# Side-chain replacements in a minibinder against a type IV pilus biogenesis protein

The target is a type IV pilus biogenesis protein from Rhodobacterales.

Target sequence: MATPEATPDNVAALATQQIPPQGHDPVLIGTFGPDTDARALLRLPSGRIERVASGDRLAGMQITAIAPGLLHAIRRGQSVTLTIPGE

Starting binder sequence: DKEFKKEVKKLSKEEKKEIEIIISEVFKEIIKLINFKESKKTRKKIRKKLKKLIKIFKKSGYYLHVDKKILKKLKKKDKDIYEVLKKMIR

Folding the sequences together gives this model.
Amino acid sequence: MATPEATPDNVAALATQQIPPQGHDPVLIGTFGPDTDARALLRLPSGRIERVASGDRLAGMQITAIAPGLLHAIRRGQSVTLTIPGE
Amino acid sequence: DKEFKKEVKKLSKEEKKEIEIIISEVFKEIIKLINFKESKKTRKKIRKKLKKLIKIFKKSGYYLHVDKKILKKLKKKDKDIYEVLKKMIR
């Protein structure tokens, strides 16, 4: 159709104001690499995708281990384990 | 080709960094493709990058695990890119 709309400025602003990313935590969307040195792909609440390795800090987390489909971290002194959603 | 396969058991630190950057870029492009319209030219570039990555993954022993929801959406948006990406996944 002609447009998905030229989304008038006020409509776009309202939609943007209503859609902070779901959840405050990064989501683990993938892992790759050799078993002993895997990397993780995280989707931040902003929608951005970041690559991390064990030892990195991201979004308030200290990444402690990455394995196929898993990521362990410490956030504010507490253990955090991320797995790929929908598993 | 035979020698390439035998020589890639271990990648240098610089090669690993390069591959990691390419993977991140490709996934950013895939997410955009799932959520937005993308040109045929952009989709072709994504496929070429993925085909290069497949060769490296097989030689280096790298594995990829990906969110199944992303895979399902990609299959609906571009079956060719989905099929290429699927070859990198166990």

Every complex described here is a computed model, and every outcome is a prediction rather than a measurement.

## Trial 1: S24V

Ser24, in the binder's first helix, only grazes target Leu41 and Arg51. The replacement S24V is favored by the calculation and enters the parent sequence. Valine packs against target Ile49, probably because its branched, nonpolar side chain suits that hydrophobic neighbor better than a small hydroxyl does.

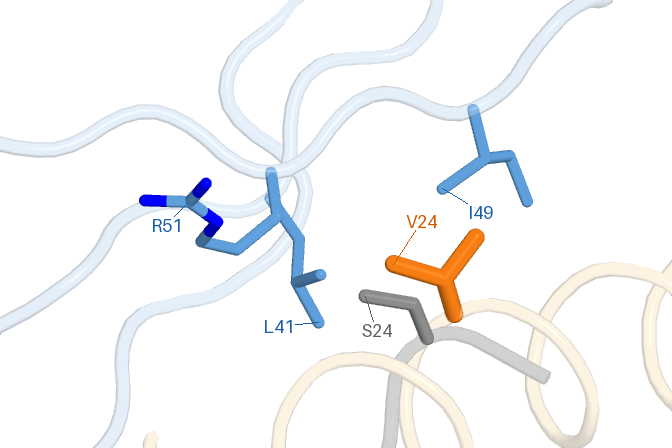
S24V, with the old side chain in gray, the new one in orange, and target Leu41, Ile49 and Arg51 in blue. Dashes in these pictures mark polar contacts in a single prediction; the text counts only contacts that most of the models share.

## Trial 2: F57I

F57I removes a ring in the binder's second helix that rests on target Phe32. Predicted binding is weaker, and Phe57 stays. Isoleucine makes no lasting target contact, and packing is also lost between binder Glu20 and target Arg51 and between binder Ile23 and target Leu41. The shorter side chain apparently cannot reach Phe32.

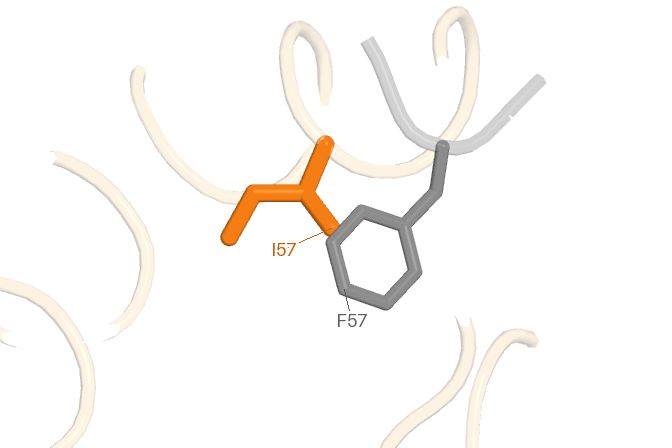
F57I, with the old binder overlaid on the new pose and no target residue near enough to draw.

## Trial 3: F4L and I54K

F4L alters a binder loop and I54K the second helix, at positions that do not steadily touch the target. The variant ranks about level with the parent sequence and is not adopted. Neither new residue engages the target, which likely explains the indifference.

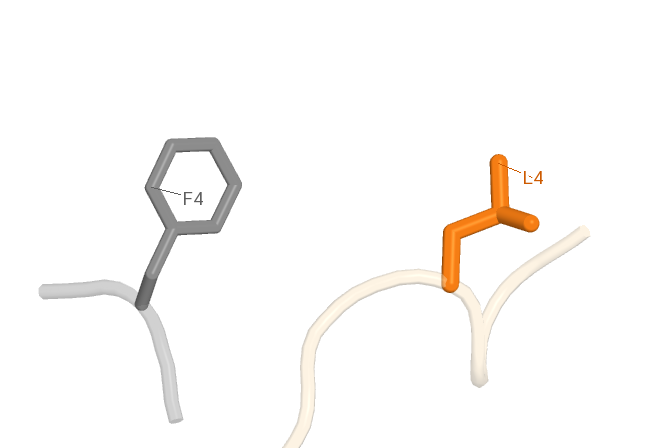
F4L, with the old binder overlaid on the new pose and no target residue within drawing range.

## Trial 4: L64W and K69H

L64W enlarges a binder strand residue that brushes target Thr31 and Phe32, while K69H changes a third-helix residue with no stable partner. The pair ranks lower and is set aside. Trp64 packs on target Phe32, and His69 skims Pro85 and Gly86. Elsewhere, binder Phe27 and Tyr63 gain packing, while Ile23 loses target Leu41 and Asp67 loses target Pro85. The rearrangement may cost more than it adds, but neither replacement is tested alone.

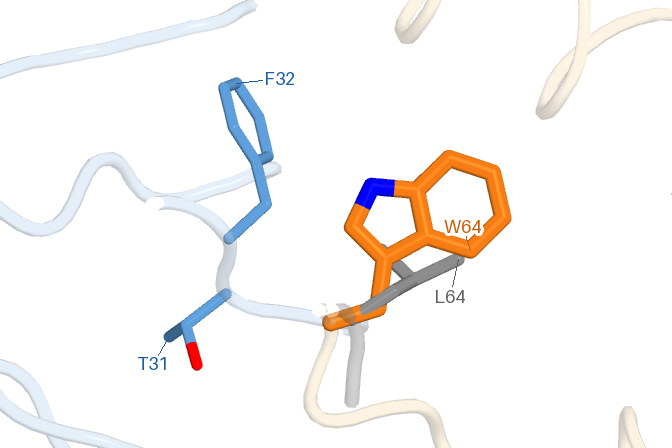
L64W beside target Thr31 and Phe32.

## Trial 5: K28Q

Lys28 of the binder's first helix lies against target Ile49. K28Q is expected to enhance affinity and is carried forward. Glutamine packs on the same residue, so the contacts do not explain the gain. One possibility is that a neutral amide is more comfortable than a positive charge near target Arg48.

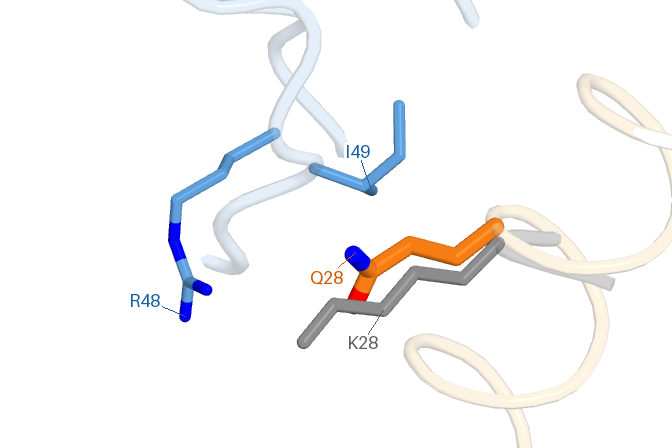
K28Q beside target Arg48 and Ile49.

## Trial 6: Y62W and D67Y

Y62W and D67Y change two binder loop residues. Tyr62 covers target Gly33 and Pro34, while Asp67 packs on target Ile29, Ile84 and Pro85 and shares a backbone hydrogen bond with Ile29. Predicted binding is stronger, and both replacements join the parent sequence.

Trp62 keeps the earlier contacts and adds target Phe32. Tyr67 has the same partners as aspartate, but offers those nonpolar residues a ring instead of a charge that is costly to bury. Either change could account for the improvement.

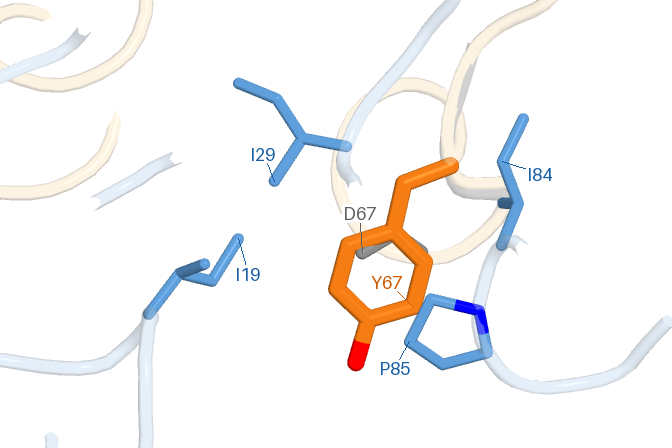
D67Y among target Ile19, Ile29, Ile84 and Pro85, with the old binder overlaid on the new pose.

## Trial 7: V24T, W62Y and H65K

V24T adds a hydroxyl where valine meets target Ile49 and Arg51, and W62Y shrinks the ring over target Phe32, Gly33 and Pro34. H65K alters a binder strand residue that pairs with the backbone of target Thr31 and touches Pro68. The combination ranks far lower and is dropped.

The binder shifts position: its Thr24 only grazes target Ile29, Tyr62 moves to target Met1, and Lys65 has no steady partner. Binder Tyr63 also loses its hydrogen bond to target Asp35. Since earlier designs accommodate Tyr62, the other replacements are likelier causes of the shift.

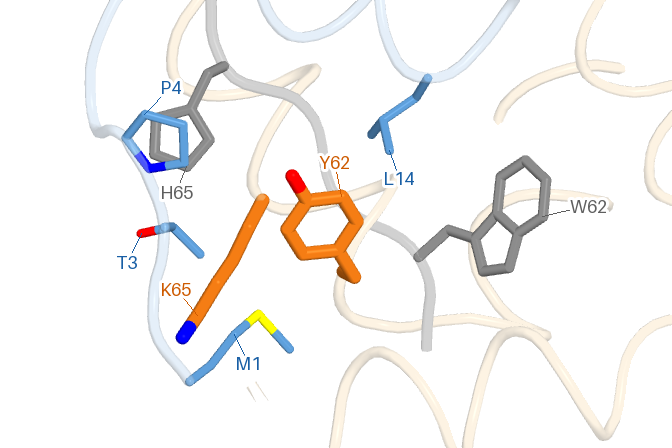
H65K and W62Y with target Met1, Thr3, Pro4 and Leu14, the old binder overlaid on the new pose.

## Trial 8: I23W and Y63N

I23W enlarges a first-helix residue lying on target Phe32 and Leu41. Y63N replaces a loop tyrosine that hydrogen-bonds to target Gly33 and Asp35 and also packs on the latter. The calculation strongly disfavors the pair, leaving the parent sequence unchanged.

Binder Trp23 retains only Phe32, and Asn63 keeps both hydrogen bonds without the packing. Binder Gln28 also loses a hydrogen bond to the backbone of target Ile49. Excess bulk at position 23, the missing ring at 63, or both may be responsible.

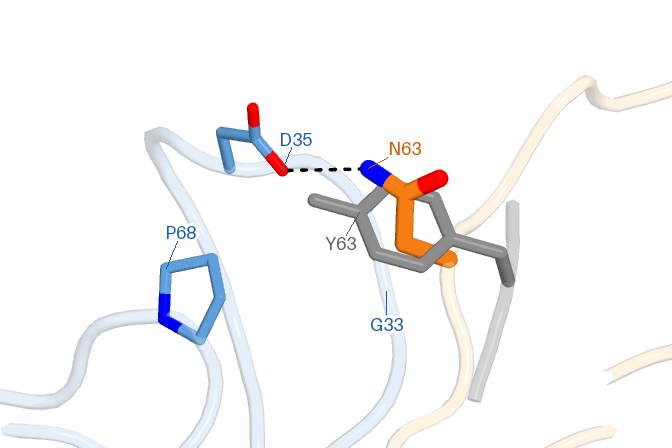
Y63N beside target Gly33, Asp35 and Pro68.

## Trial 9: F36Y

F36Y adds a hydroxyl to a binder loop residue in glancing contact with target Thr16. Predicted binding is essentially unchanged, and Phe36 is retained. Tyrosine makes no persistent contact, suggesting that the hydroxyl finds nothing useful nearby.

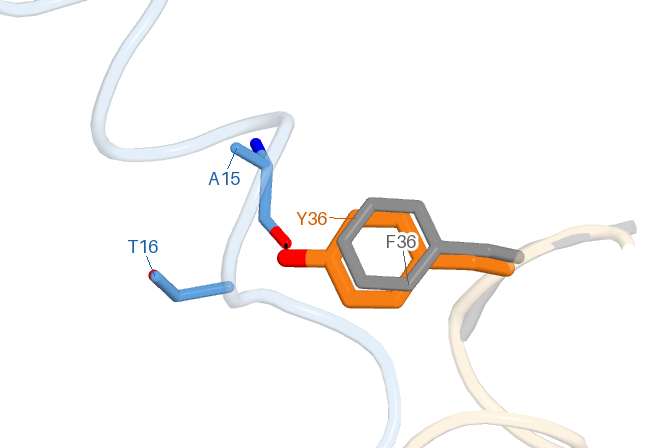
F36Y near target Ala15 and Thr16.

## Trial 10: Q28H and W62F

Q28H replaces the glutamine that packs on target Ile49 and bonds to its backbone, while W62F trims the ring spanning target Phe32, Gly33 and Pro34. Together they are expected to reduce affinity greatly, and neither is kept. The binder moves, with His28 scarcely reaching Ile49 and Phe62 no longer covering Phe32. Losing both a hydrogen bond and aromatic packing plausibly unsettles the pose, although their shares cannot be separated.

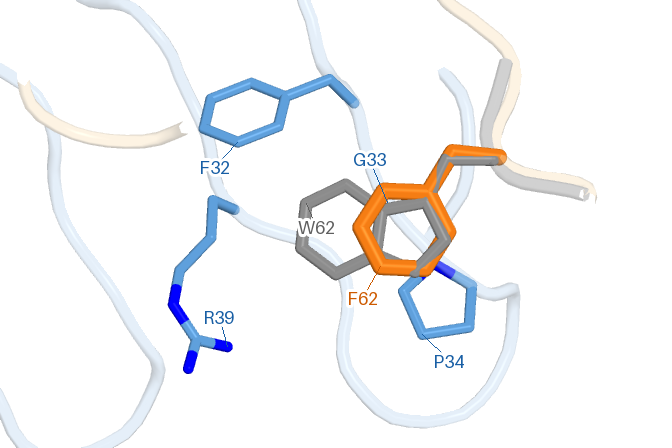
W62F beside target Phe32, Gly33, Pro34 and Arg39.

## Trial 11: I23M, F27M and K73Y

I23M and F27M lie in the binder's first helix, where Ile23 contacts target Phe32 and Leu41, and Phe27 contacts Leu41. K73Y changes a third-helix lysine that skims target Gln18 and Ile19. The variant ranks higher and becomes the parent sequence.

Met23 preserves both contacts, Met27 only brushes target Leu41 and Ile49, and Tyr73 settles onto Gln18 and Ile19. Binder Lys16 also gains a salt bridge to target Asp37, and binder Ile34 gains packing on Gln18. Broader coverage around Gln18 is a plausible reason, but the credit belongs to the set.

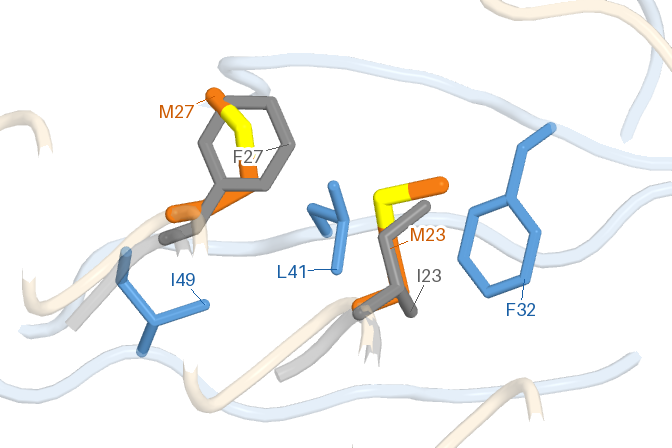
I23M and F27M beside target Phe32, Leu41 and Ile49.

## Trial 12: L64M and Y73W

L64M changes the strand leucine lightly touching target Thr31, Phe32 and Leu41, and Y73W enlarges the ring on target Gln18 and Ile19. Predicted binding is much weaker, so both are discarded. No reliable pose emerges, and contacts therefore cannot show whether the strand or the larger ring is at fault.

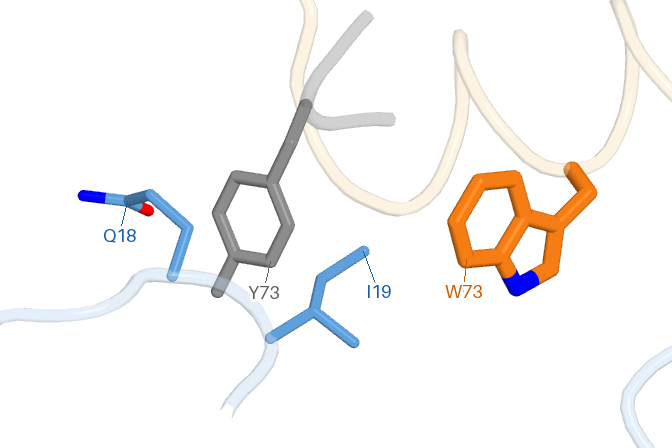
Y73W, overlaid on the parent pose, beside target Gln18 and Ile19.

## Trial 13: Q28K and H65E

Q28K restores lysine where glutamine now bonds to the backbone of target Gly47 and Ile49 and packs on Arg48 and Ile49. H65E puts an acid where histidine pairs with target Thr31 and now rests on Ile84. The variant is heavily disfavored and is not retained. The binder cannot be placed with confidence. The reversal undoes the favored replacement of trial 5, but glutamate may contribute as well.

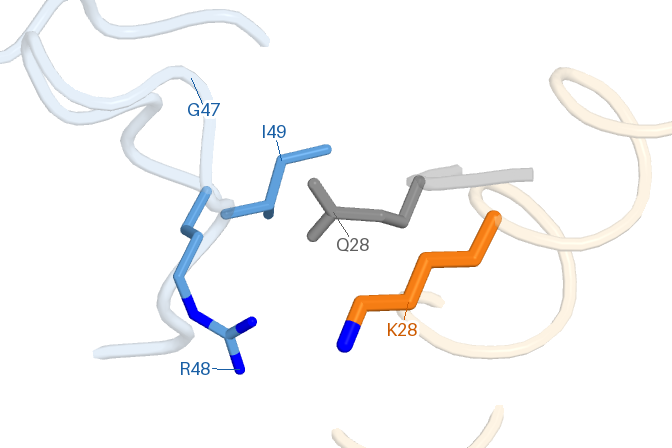
Q28K, overlaid on the parent pose, beside target Gly47, Arg48 and Ile49.

## Trial 14: H65E and D78N

H65E again replaces the histidine against target Thr31 and Ile84, this time with D78N, in a binder loop lacking steady target contact. The pair ranks far below the parent sequence, which stands. The complex is too uncertain to interpret. Suspicion falls on Glu65, because its position is in the interface and a carboxylate would be poorly solvated against Ile84.

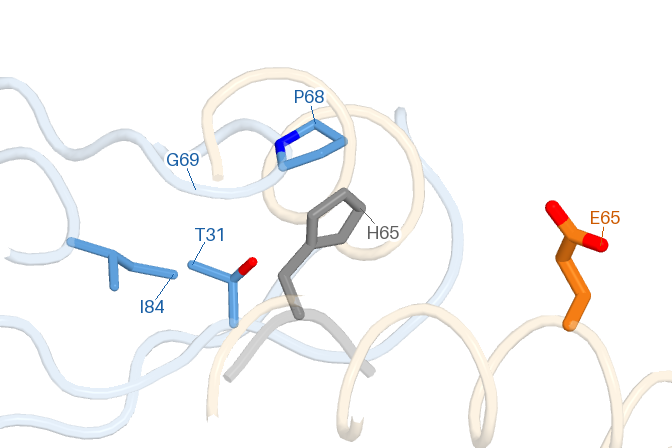
H65E, overlaid on the parent pose, near target Thr31, Pro68, Gly69 and Ile84.

## Trial 15: Y63G, H65E and Y73N

Y63G removes the ring on target Asp35 and Pro68, H65E the ring on target Ile84, and Y73N the ring on target Gln18 and Ile19. A large reduction in affinity is expected, and none is carried forward. There is no dependable model to inspect, although lost packing and a glycine-loosened loop could both compound any penalty from glutamate.

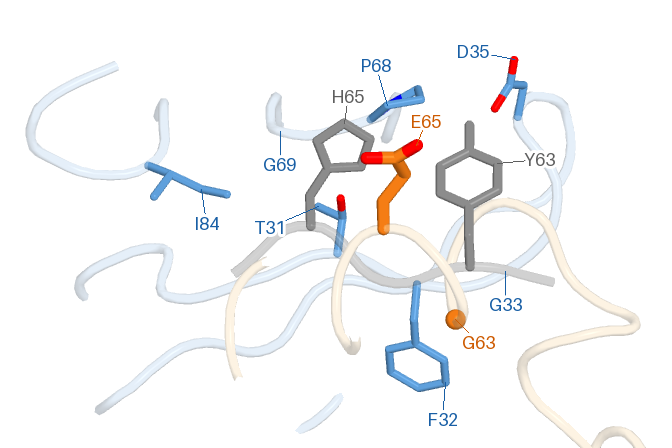
H65E and Y63G, overlaid on the parent pose, near target Thr31, Gly33, Asp35, Pro68 and Ile84.

## Trial 16: K16R, I22L and H65E

In the first helix, K16R changes the lysine paired with target Asp37 and close to Arg39, and I22L changes a residue without lasting target contact. H65E accompanies them, opposite target Thr31 and Ile84. Predicted binding is far weaker, and the variant is rejected. Its placement is again unresolved. As the other two replacements are conservative, the recurring Glu65 is the likeliest cause, though it is not tested alone.

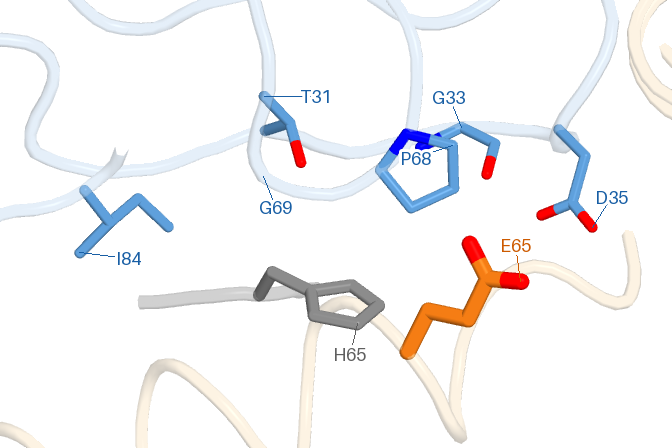
H65E, overlaid on the parent pose, near target Thr31, Gly33, Asp35, Pro68 and Ile84.

## Trial 17: M27F, Y67W and K69F

M27F restores a ring where methionine brushes target Leu41 and Ile49. Y67W enlarges the residue on target Ile29, Ile84 and Pro85, and K69F replaces a lysine grazing target Ile19. The calculation disfavors the set, so the parent sequence is kept.

Phe27 packs on Leu41, Trp67 keeps tyrosine's contacts, and both Trp67 and Phe69 reach Ile19. However, binder Ile70 and Tyr73 lose Ile19, and binder Ile31 loses target Arg43. The new rings seem to displace existing packing.

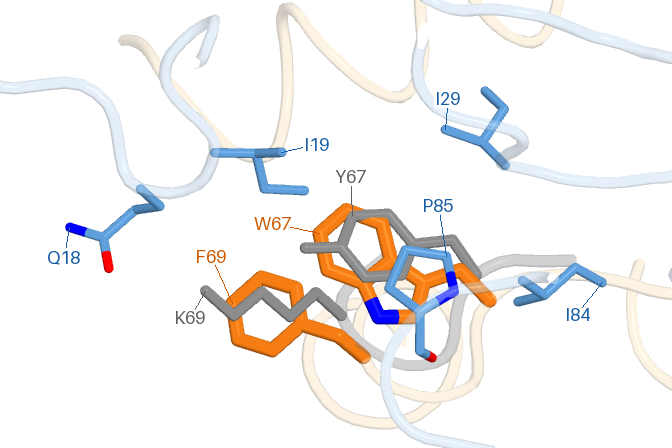
Y67W and K69F among target Gln18, Ile19, Ile29, Ile84 and Pro85.

## Trial 18: E29D and K69E

E29D shortens a first-helix residue with no steady target partner, and K69E reverses the charge that skims target Ile19. The ranking hardly moves, and neither is adopted. Asp29 remains unengaged and Glu69 still only grazes Ile19, consistent with both positions being peripheral.

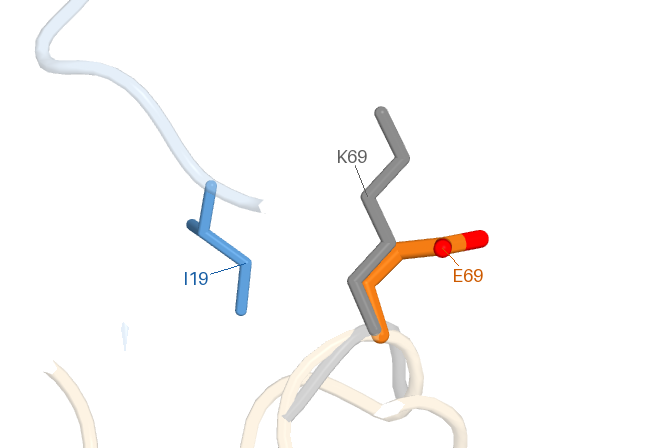
K69E near target Ile19.

## The resulting design

The best design is that of trial 11, which carries I23M, S24V, F27M, K28Q, Y62W, D67Y and K73Y. It ranks far higher than the starting binder, and its interface is modeled with confidence.

Final binder sequence: DKEFKKEVKKLSKEEKKEIEIIMVEVMQEIIKLINFKESKKTRKKIRKKLKKLIKIFKKSGWYLHVYKKILKYLKKKDKDIYEVLKKMIR

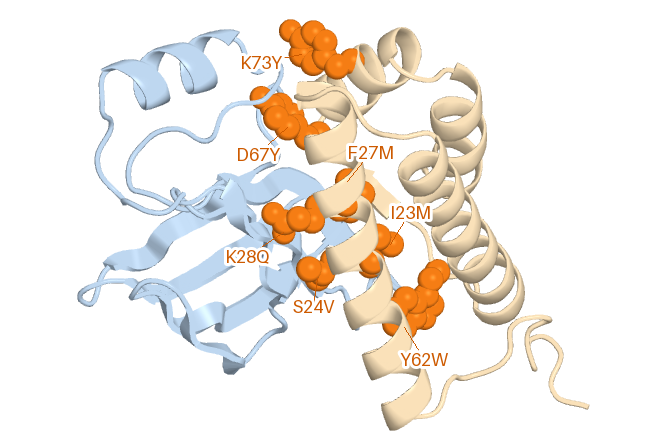
The final complex, with the target in pale blue, the binder in pale orange, and side chains that differ from the start as orange spheres.

## What the predictions favor

The predictions favor a binder whose residues 63, 65 and 67 pair backbone to backbone with target Gly33, Thr31 and Ile29. The preferred side chains there are tyrosine against target Asp35 and Pro68, histidine against Ile84, and tyrosine against Ile29, Ile84 and Pro85, respectively. Target Phe32 is best surrounded by binder Met23 and the aromatic Phe57 and Trp62.

Along the binder's first helix, a small nonpolar Val24 and the neutral amide of Gln28 suit the region around target Ile49, each supported by a single replacement. Binder Glu20 forms salt bridges with target Arg39 and Arg51, and binder Lys16 with target Asp37. Target Gln17 to Ile19 is covered by binder Ile34, Phe36, Ile70 and Tyr73, with hydrogen bonds from Asn35.

The calculations argue against losing the ring at binder position 57. On the less direct evidence of combined replacements, they also disfavor lysine or glutamate at 65, smaller residues at 62 and 63, and tryptophan at 23, 64, 67 or 73. Added bulk appears useful only where it extends the interface without dislodging neighboring contacts.